# Mutating a minibinder against a Stage 0 sporulation protein A homolog

The target is the Stage 0 sporulation protein A homolog from Eubacteriales.

Target sequence: MNILTWDGLADIDSFHGERVMIIDDNEINLEVMQTIFNDFGLHTDAFVSGQKALESYQNSEPFSYQFILIDLNLYGMDGYDIAKFIRSADRQDSKEIPIYAVTANLLPSAKMKATECEMNGYVDKPVNYAALLEMIHSVLGV

Starting binder: DLKEMMEEYLERLDEKAEKAKGNKKKKREAKIFLIAFKRLGERYIEEGDDEKLRELMEFLYSAFMQMLEQ

All structures and outcomes here are computed, not measured, with each effect judged by comparing predicted interfaces.

## The binder's helices and their edges

Problem: Binder Leu40, on helix 2, rests against target Glu31 and Val32, while Glu55, on helix 3, touches target Ile28. What do Leu40Ala and Glu55Leu do?

Solution: Predicted affinity is lower, so the start remains the running best. Both new side chains only graze the target, and binder Tyr44 and Lys52 lose their polar links to target Glu31. Alanine may be too short to fill leucine's place.

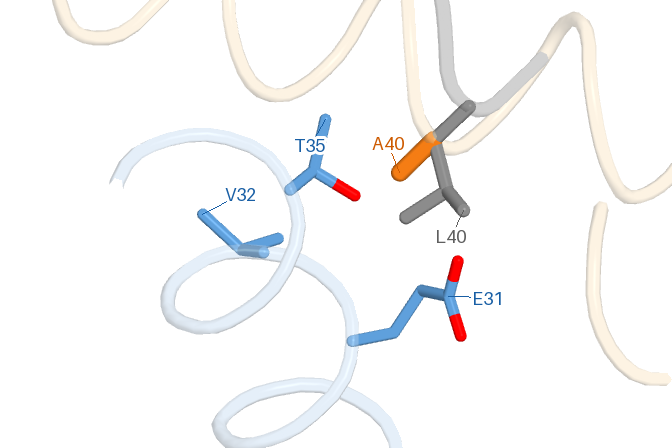
Leu40Ala beside target Glu31, Val32 and Thr35, with the old side chain gray, the new one orange and target residues blue. Here and below, any dashes link polar atoms that lie close in one sampled model; the description keeps to bonds found in a majority of the models.

Problem: Binder Glu7, on helix 1, has no lasting contact with the target. Does Glu7Gln matter?

Solution: The modelled interaction is essentially unchanged, and the mutation is not kept. Binder Tyr44 picks up target Ile28, but Gln7 remains unengaged, which probably explains the indifference.

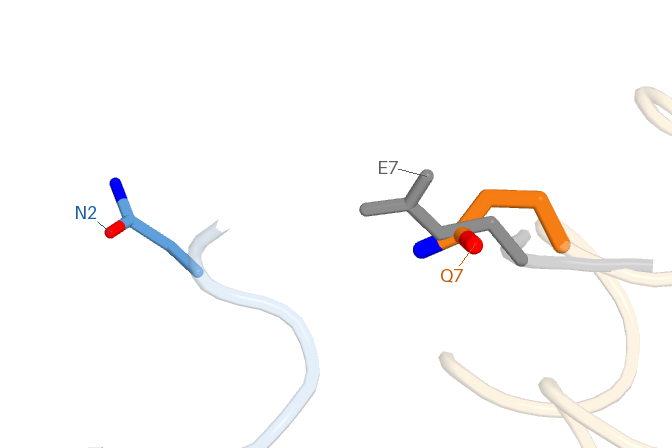
Glu7Gln near target Asn2.

Problem: Binder Lys38, on helix 2, brushes target Asn2 and Leu4, and Leu56, on helix 3, brushes target Ile28 and Val32. How do Lys38Val and Leu56Val fare?

Solution: This design is predicted to bind more tightly and becomes the running best. Val38 has no stable partner, and Val56 just reaches target Glu31. Elsewhere, binder Ile32 gains target Phe40 and Tyr129, and binder Arg28 gains target Ala130, while binder Gln70 loosens from target Pro126. The benefit may be indirect, through the seating of helix 2.

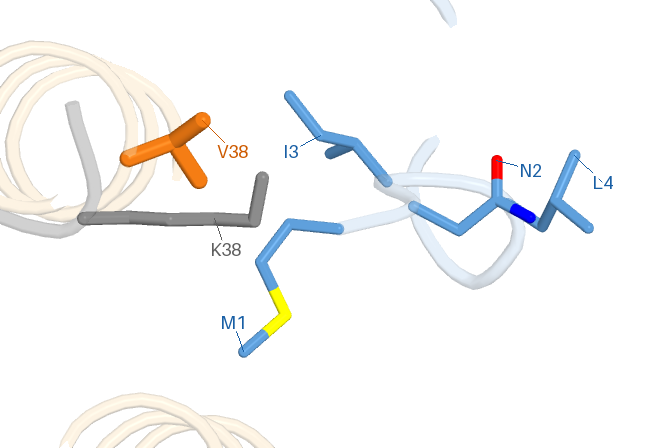
Lys38Val with target Met1, Asn2, Ile3 and Leu4.

Problem: Binder Arg28 lies against target Asp11, Ile12 and Ala130 and forms a salt bridge with target Glu134. Binder Ala30 touches target Trp6, and the terminal Gln70 grazes target Pro126. What follows from Arg28Leu, Ala30Phe and Gln70Leu?

Solution: The design is expected to be a weaker binder and is dropped. Leu28 meets target Gly8, Ile12 and Ala130, but Phe30 and Leu70 find no steady partner. Losing the Glu134 bridge plausibly contributes, despite a new one between binder Lys24 and target Asp11.

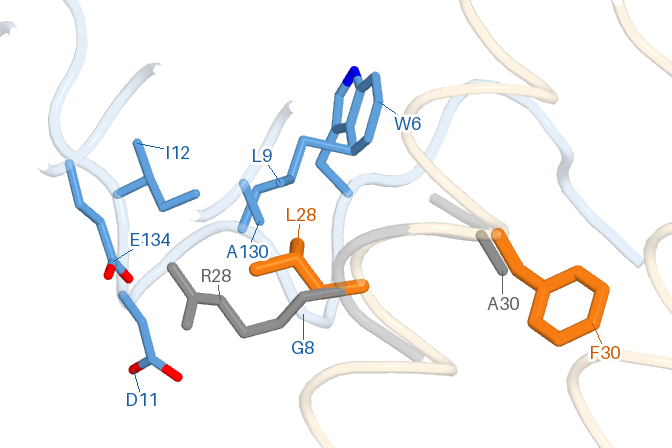
Arg28Leu and Ala30Phe among target Trp6, Gly8, Leu9, Asp11, Ile12, Ala130 and Glu134.

Problem: On helix 2, binder Ile35 sits against target Asp39 and Phe40, and binder Leu40 against target Glu31, Val32 and Thr35. What about Ile35Thr with Leu40Ala?

Solution: Predicted affinity is far lower, and neither is kept. The binder can no longer be placed reliably on the target. Trimming both hydrophobic side chains probably removes much of the support for helix 2.

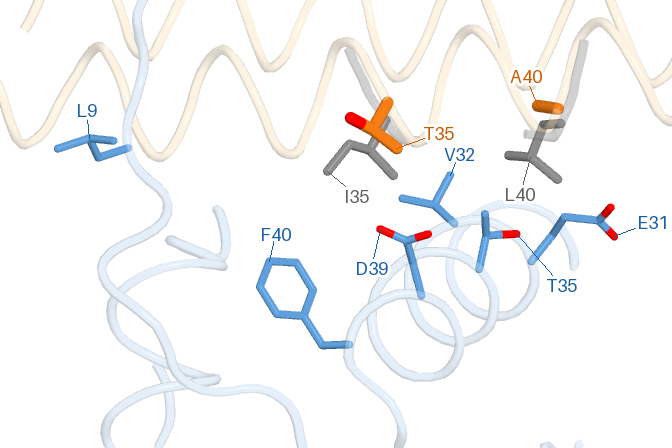
Ile35Thr and Leu40Ala with target Leu9, Glu31, Val32, Thr35, Asp39 and Phe40.

## The target's N-terminus and the surface around Asn29

Problem: Binder Asp14, on helix 1, hydrogen-bonds to target Trp6, while binder Ala63, on helix 3, has no regular partner. What do Asp14Glu and Ala63Arg bring?

Solution: The modelled interaction gets stronger, and both carry forward. Glu14 only skims target Met1 and Asn2, Arg63 hydrogen-bonds to target Asn29, and binder Phe33 settles against target Tyr129. Arginine's reach is a plausible cause, though the mutations are not tested separately.

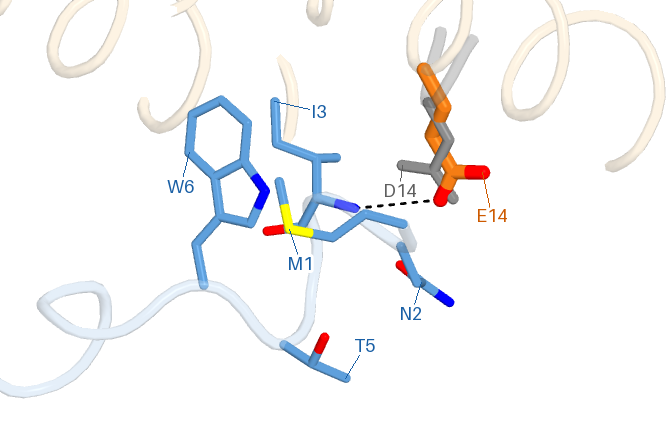
Asp14Glu with target Met1, Asn2, Ile3, Thr5 and Trp6.

Problem: Binder Lys31 lies along target Trp6 and Leu9. On helix 3, binder Phe59 covers target Ile28, Asn29 and Val32. How do Lys31Asn and Phe59Leu compare with the running best?

Solution: The design is predicted to bind much more weakly and is set aside. Asn31 retains only target Leu9, Leu59 only target Ile28, and binder Ile35 loses target Phe40. Both smaller side chains seem to leave surface uncovered.

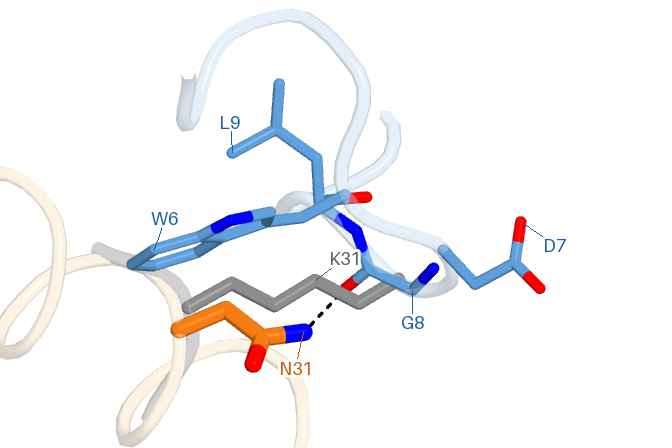
Lys31Asn beside target Trp6, Asp7, Gly8 and Leu9.

Problem: Binder Ala30 has no steady contact in the running best. What happens when Ala30Ile accompanies Phe59Leu, which replaces the ring over target Ile28, Asn29 and Val32?

Solution: Predicted affinity is again far lower, and the running best stands. Ile30 engages nothing, and Leu59 again misses target Asn29 and Val32. The shared loss suggests that the broad aromatic face matters.

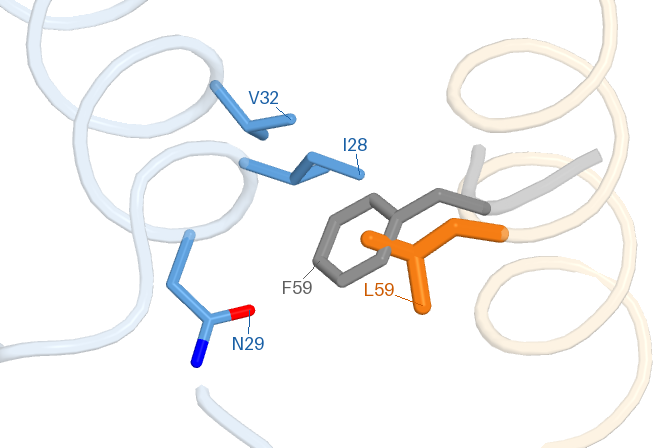
Phe59Leu against target Ile28, Asn29 and Val32.

## Along helix 2

Problem: Binder Glu29 touches target Asn128 and Tyr129 and hydrogen-bonds to the backbone of target Tyr129 and Ala130. Binder Arg39 touches target Thr35 and pairs with target Asp39, while binder Leu40 covers target Glu31, Val32 and Thr35. What do Glu29Met, Arg39Met and Leu40Arg do?

Solution: The design is expected to be a far weaker binder and is discarded. No dependable binding arrangement emerges. Methionine cannot reproduce those polar bonds, and arginine puts charge into a packed site, but the blame cannot be divided.

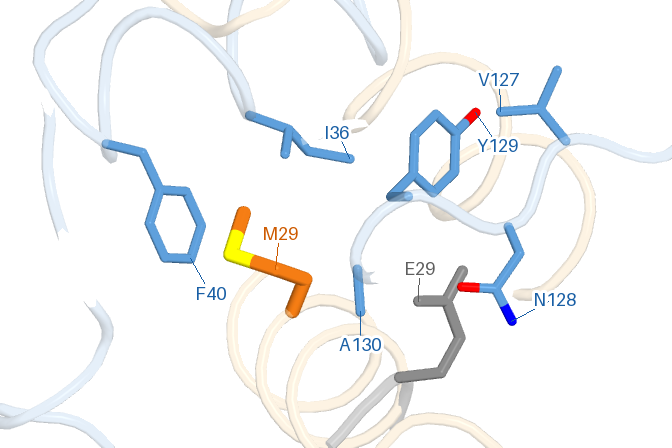
Glu29Met, overlaid on the earlier design's pose, with target Ile36, Phe40, Val127, Asn128, Tyr129 and Ala130.

Problem: Binder Phe33 leans on target Tyr129, while binder Leu40 and Phe59 share target Val32 and its neighbours. How do Phe33Tyr, Leu40Val and Phe59Trp fare?

Solution: The modelled interaction gets weaker, so none is kept. Tyr33 and Trp59 preserve their partners, but Val40 holds only target Thr35, losing Glu31 and Val32. Valine's shorter reach is the likeliest explanation, though the larger rings could contribute.

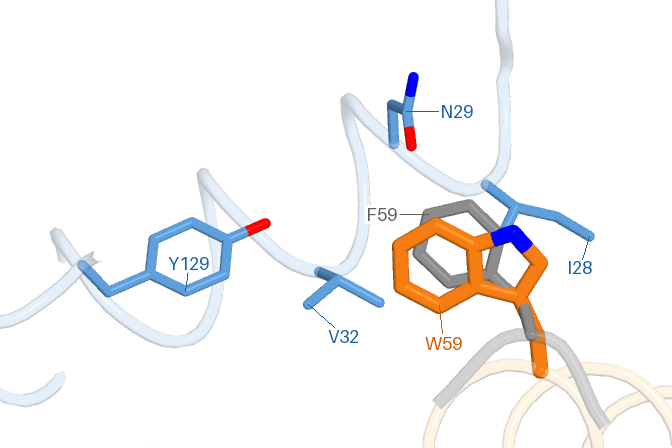
Phe59Trp with target Ile28, Asn29, Val32 and Tyr129.

Problem: Binder Arg43 forms a salt bridge with target Glu31 and a hydrogen bond with target Thr35. What does Arg43Lys do alone?

Solution: Predicted affinity is higher, giving a new running best. Lys43 keeps the bridge but not the hydrogen bond. Binder Arg28 gains target Ile12, and binder Lys52 loses its bridge to target Glu31. These contacts do not clearly explain the gain.

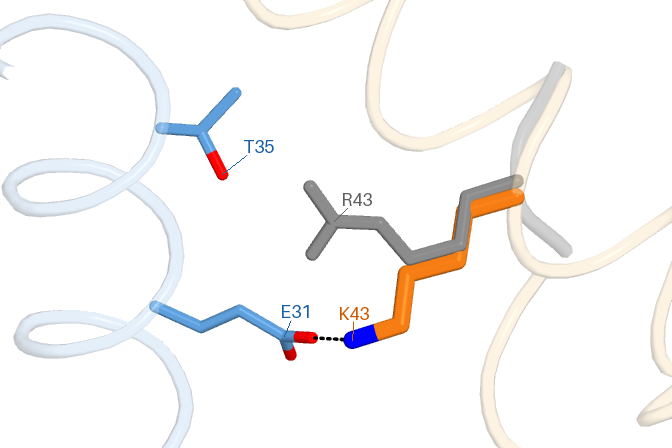
Arg43Lys beside target Glu31 and Thr35.

Problem: Binder Lys27 touches target Trp6, and binder Ile32 nestles among target Ile36, Phe40, Tyr129 and Ala130. Binder Arg39 meets target Thr35 and bridges to target Asp39. What comes of Lys27Met, Ile32Met and Arg39Ala?

Solution: The design is expected to be a stronger binder, and all three carry forward. Met27 reaches target Leu9 as well as Trp6, Met32 keeps the same partners, and Ala39 merely grazes target Thr35. Better hydrophobic packing may outweigh the lost salt bridge, but no single mutation can be credited.

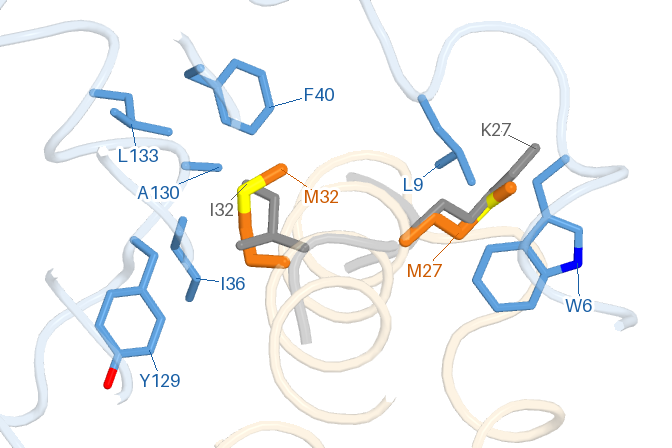
Ile32Met and Lys27Met with target Trp6, Leu9, Ile36, Phe40, Tyr129, Ala130 and Leu133.

## Helix 1 and the target helix from Glu31 to Phe40

Problem: Binder Glu14 touches target Met1 and hydrogen-bonds to target Asn2. Binder Met32 sits among target Ile36, Phe40, Tyr129 and Ala130, and binder Ile35 against target Asp39 and Phe40. What do Glu14Met, Met32Ile and Ile35Lys do?

Solution: The design is predicted to bind more weakly and is not kept. Met14 touches target Met1 and Trp6 without the hydrogen bond, and Ile32 keeps the same neighbours. Lys35 meets target Leu9 and bridges to target Asp39 but leaves Phe40, possibly a poor exchange.

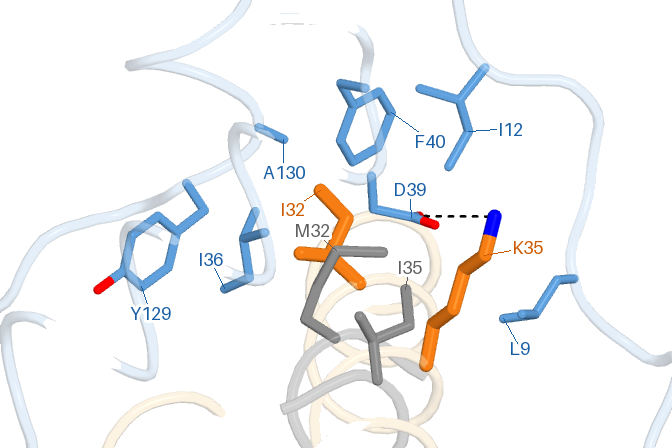
Met32Ile and Ile35Lys with target Leu9, Ile12, Ile36, Asp39, Phe40, Tyr129 and Ala130.

Problem: Binder Arg12, on helix 1, makes no persistent target contact. What does the charge reversal Arg12Glu do?

Solution: Predicted affinity stays about level, and the running best is retained. Glu12 is equally unengaged, probably explaining the tolerance, although binder Glu14 gains hydrogen bonds to the backbone of target Asn2 and Ile3.

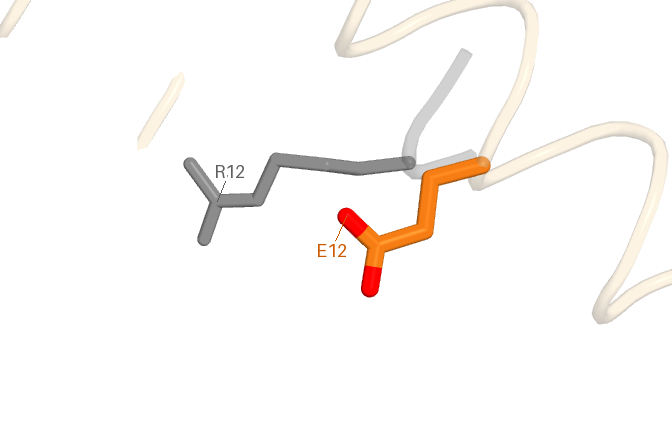
Arg12Glu, with no target residue near enough to draw.

Problem: Binder Met32 and Ile35 both touch target Phe40. What if Met32Ile and Ile35Lys are made with binder Glu14 left in place?

Solution: The modelled interaction gets weaker, and the pair is dropped. Ile32 adds target Leu9, while Lys35 has only its bridge to target Asp39. A loss therefore needs no change at position 14, and the missing packing at 35 may be responsible.

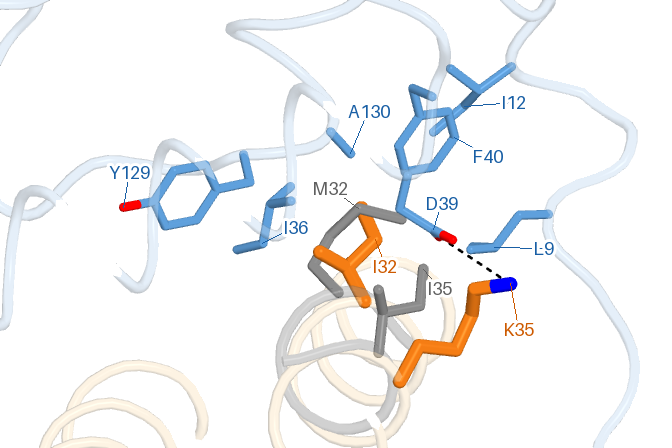
Met32Ile and Ile35Lys among target Leu9, Ile12, Ile36, Asp39, Phe40, Tyr129 and Ala130.

Problem: Binder Glu14 engages target Met1 and Asn2, and binder Ile35 target Asp39 and Phe40. How do Glu14Met and Ile35Lys fare with binder Met32 retained?

Solution: Predicted affinity is far lower, and neither is adopted. Met14 touches target Ile3, and Lys35 again only bridges to target Asp39. Binder Met32 loses target Ile36, and binder Leu34 loses target Leu4. The loss was milder with Ile32, suggesting that these positions influence one another.

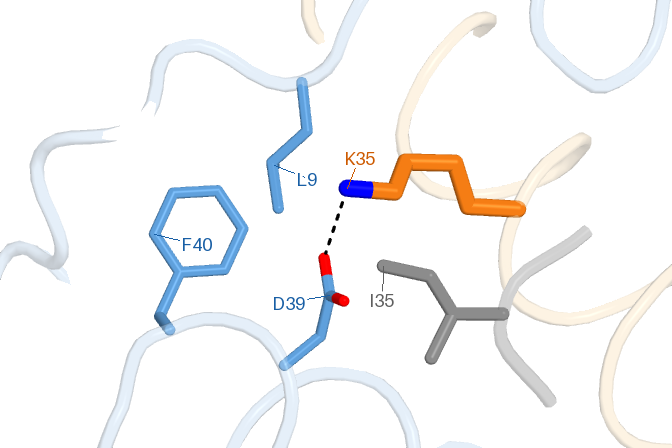
Ile35Lys beside target Leu9, Asp39 and Phe40.

Problem: Binder Lys43 pairs with target Glu31. What does Lys43Tyr do?

Solution: This design is predicted to bind far more weakly and is rejected. Its position on the target becomes uncertain. Lysine and arginine can both form the salt bridge, so losing the positive charge is a likely cause, perhaps compounded by the ring's bulk.

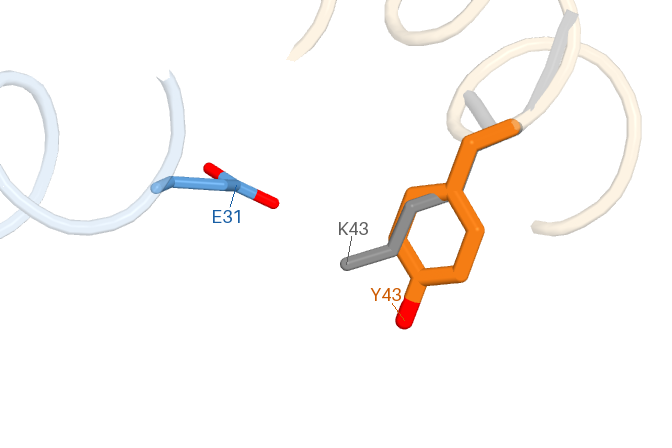
Lys43Tyr, overlaid on the earlier design's pose, near target Glu31.

## The whole interface

The overall best design carries Asp14Glu, Lys27Met, Ile32Met, Lys38Val, Arg39Ala, Arg43Lys, Leu56Val and Ala63Arg. It is expected to be a far stronger binder than the start, and its interface is predicted with confidence.

Final sequence: DLKEMMEEYLERLEEKAEKAKGNKKKMREAKMFLIAFVALGEKYIEEGDDEKLREVMEFLYSRFMQMLEQ

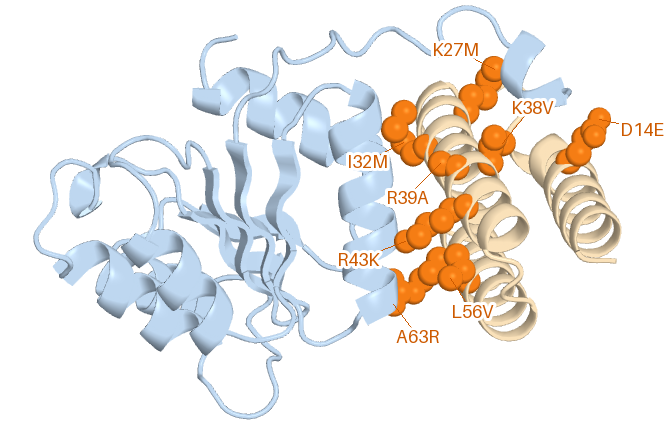
The final complex, with the target pale blue, the binder pale orange and side chains that differ from the start as orange spheres.

The predictions favor a hydrophobic face on binder helix 2: Met27 on target Trp6 and Leu9, methionine or isoleucine at 32 among target Ile36, Phe40 and Tyr129, Ile35 on target Phe40, and Leu40 on target Val32. On helix 3, they favor Phe59 spanning target Ile28, Asn29 and Val32.

Around this core they favor matched polar groups: binder Arg28 with target Glu134, binder Glu29 with the backbone of target Tyr129 and Ala130, binder Arg63 with target Asn29, and a positive charge at 43, preferably lysine, with target Glu31. Of these preferences, only that at 43 rests on single mutations.

The modelled interface tolerates the charge changes tried at binder positions 7 and 12 and can do without a salt bridge to target Asp39. The predictions argue against shortening binder Leu40 or Phe59, making Ile35 polar or charged, and replacing the charged side chains at 28, 29 or 43 with hydrophobic or aromatic ones.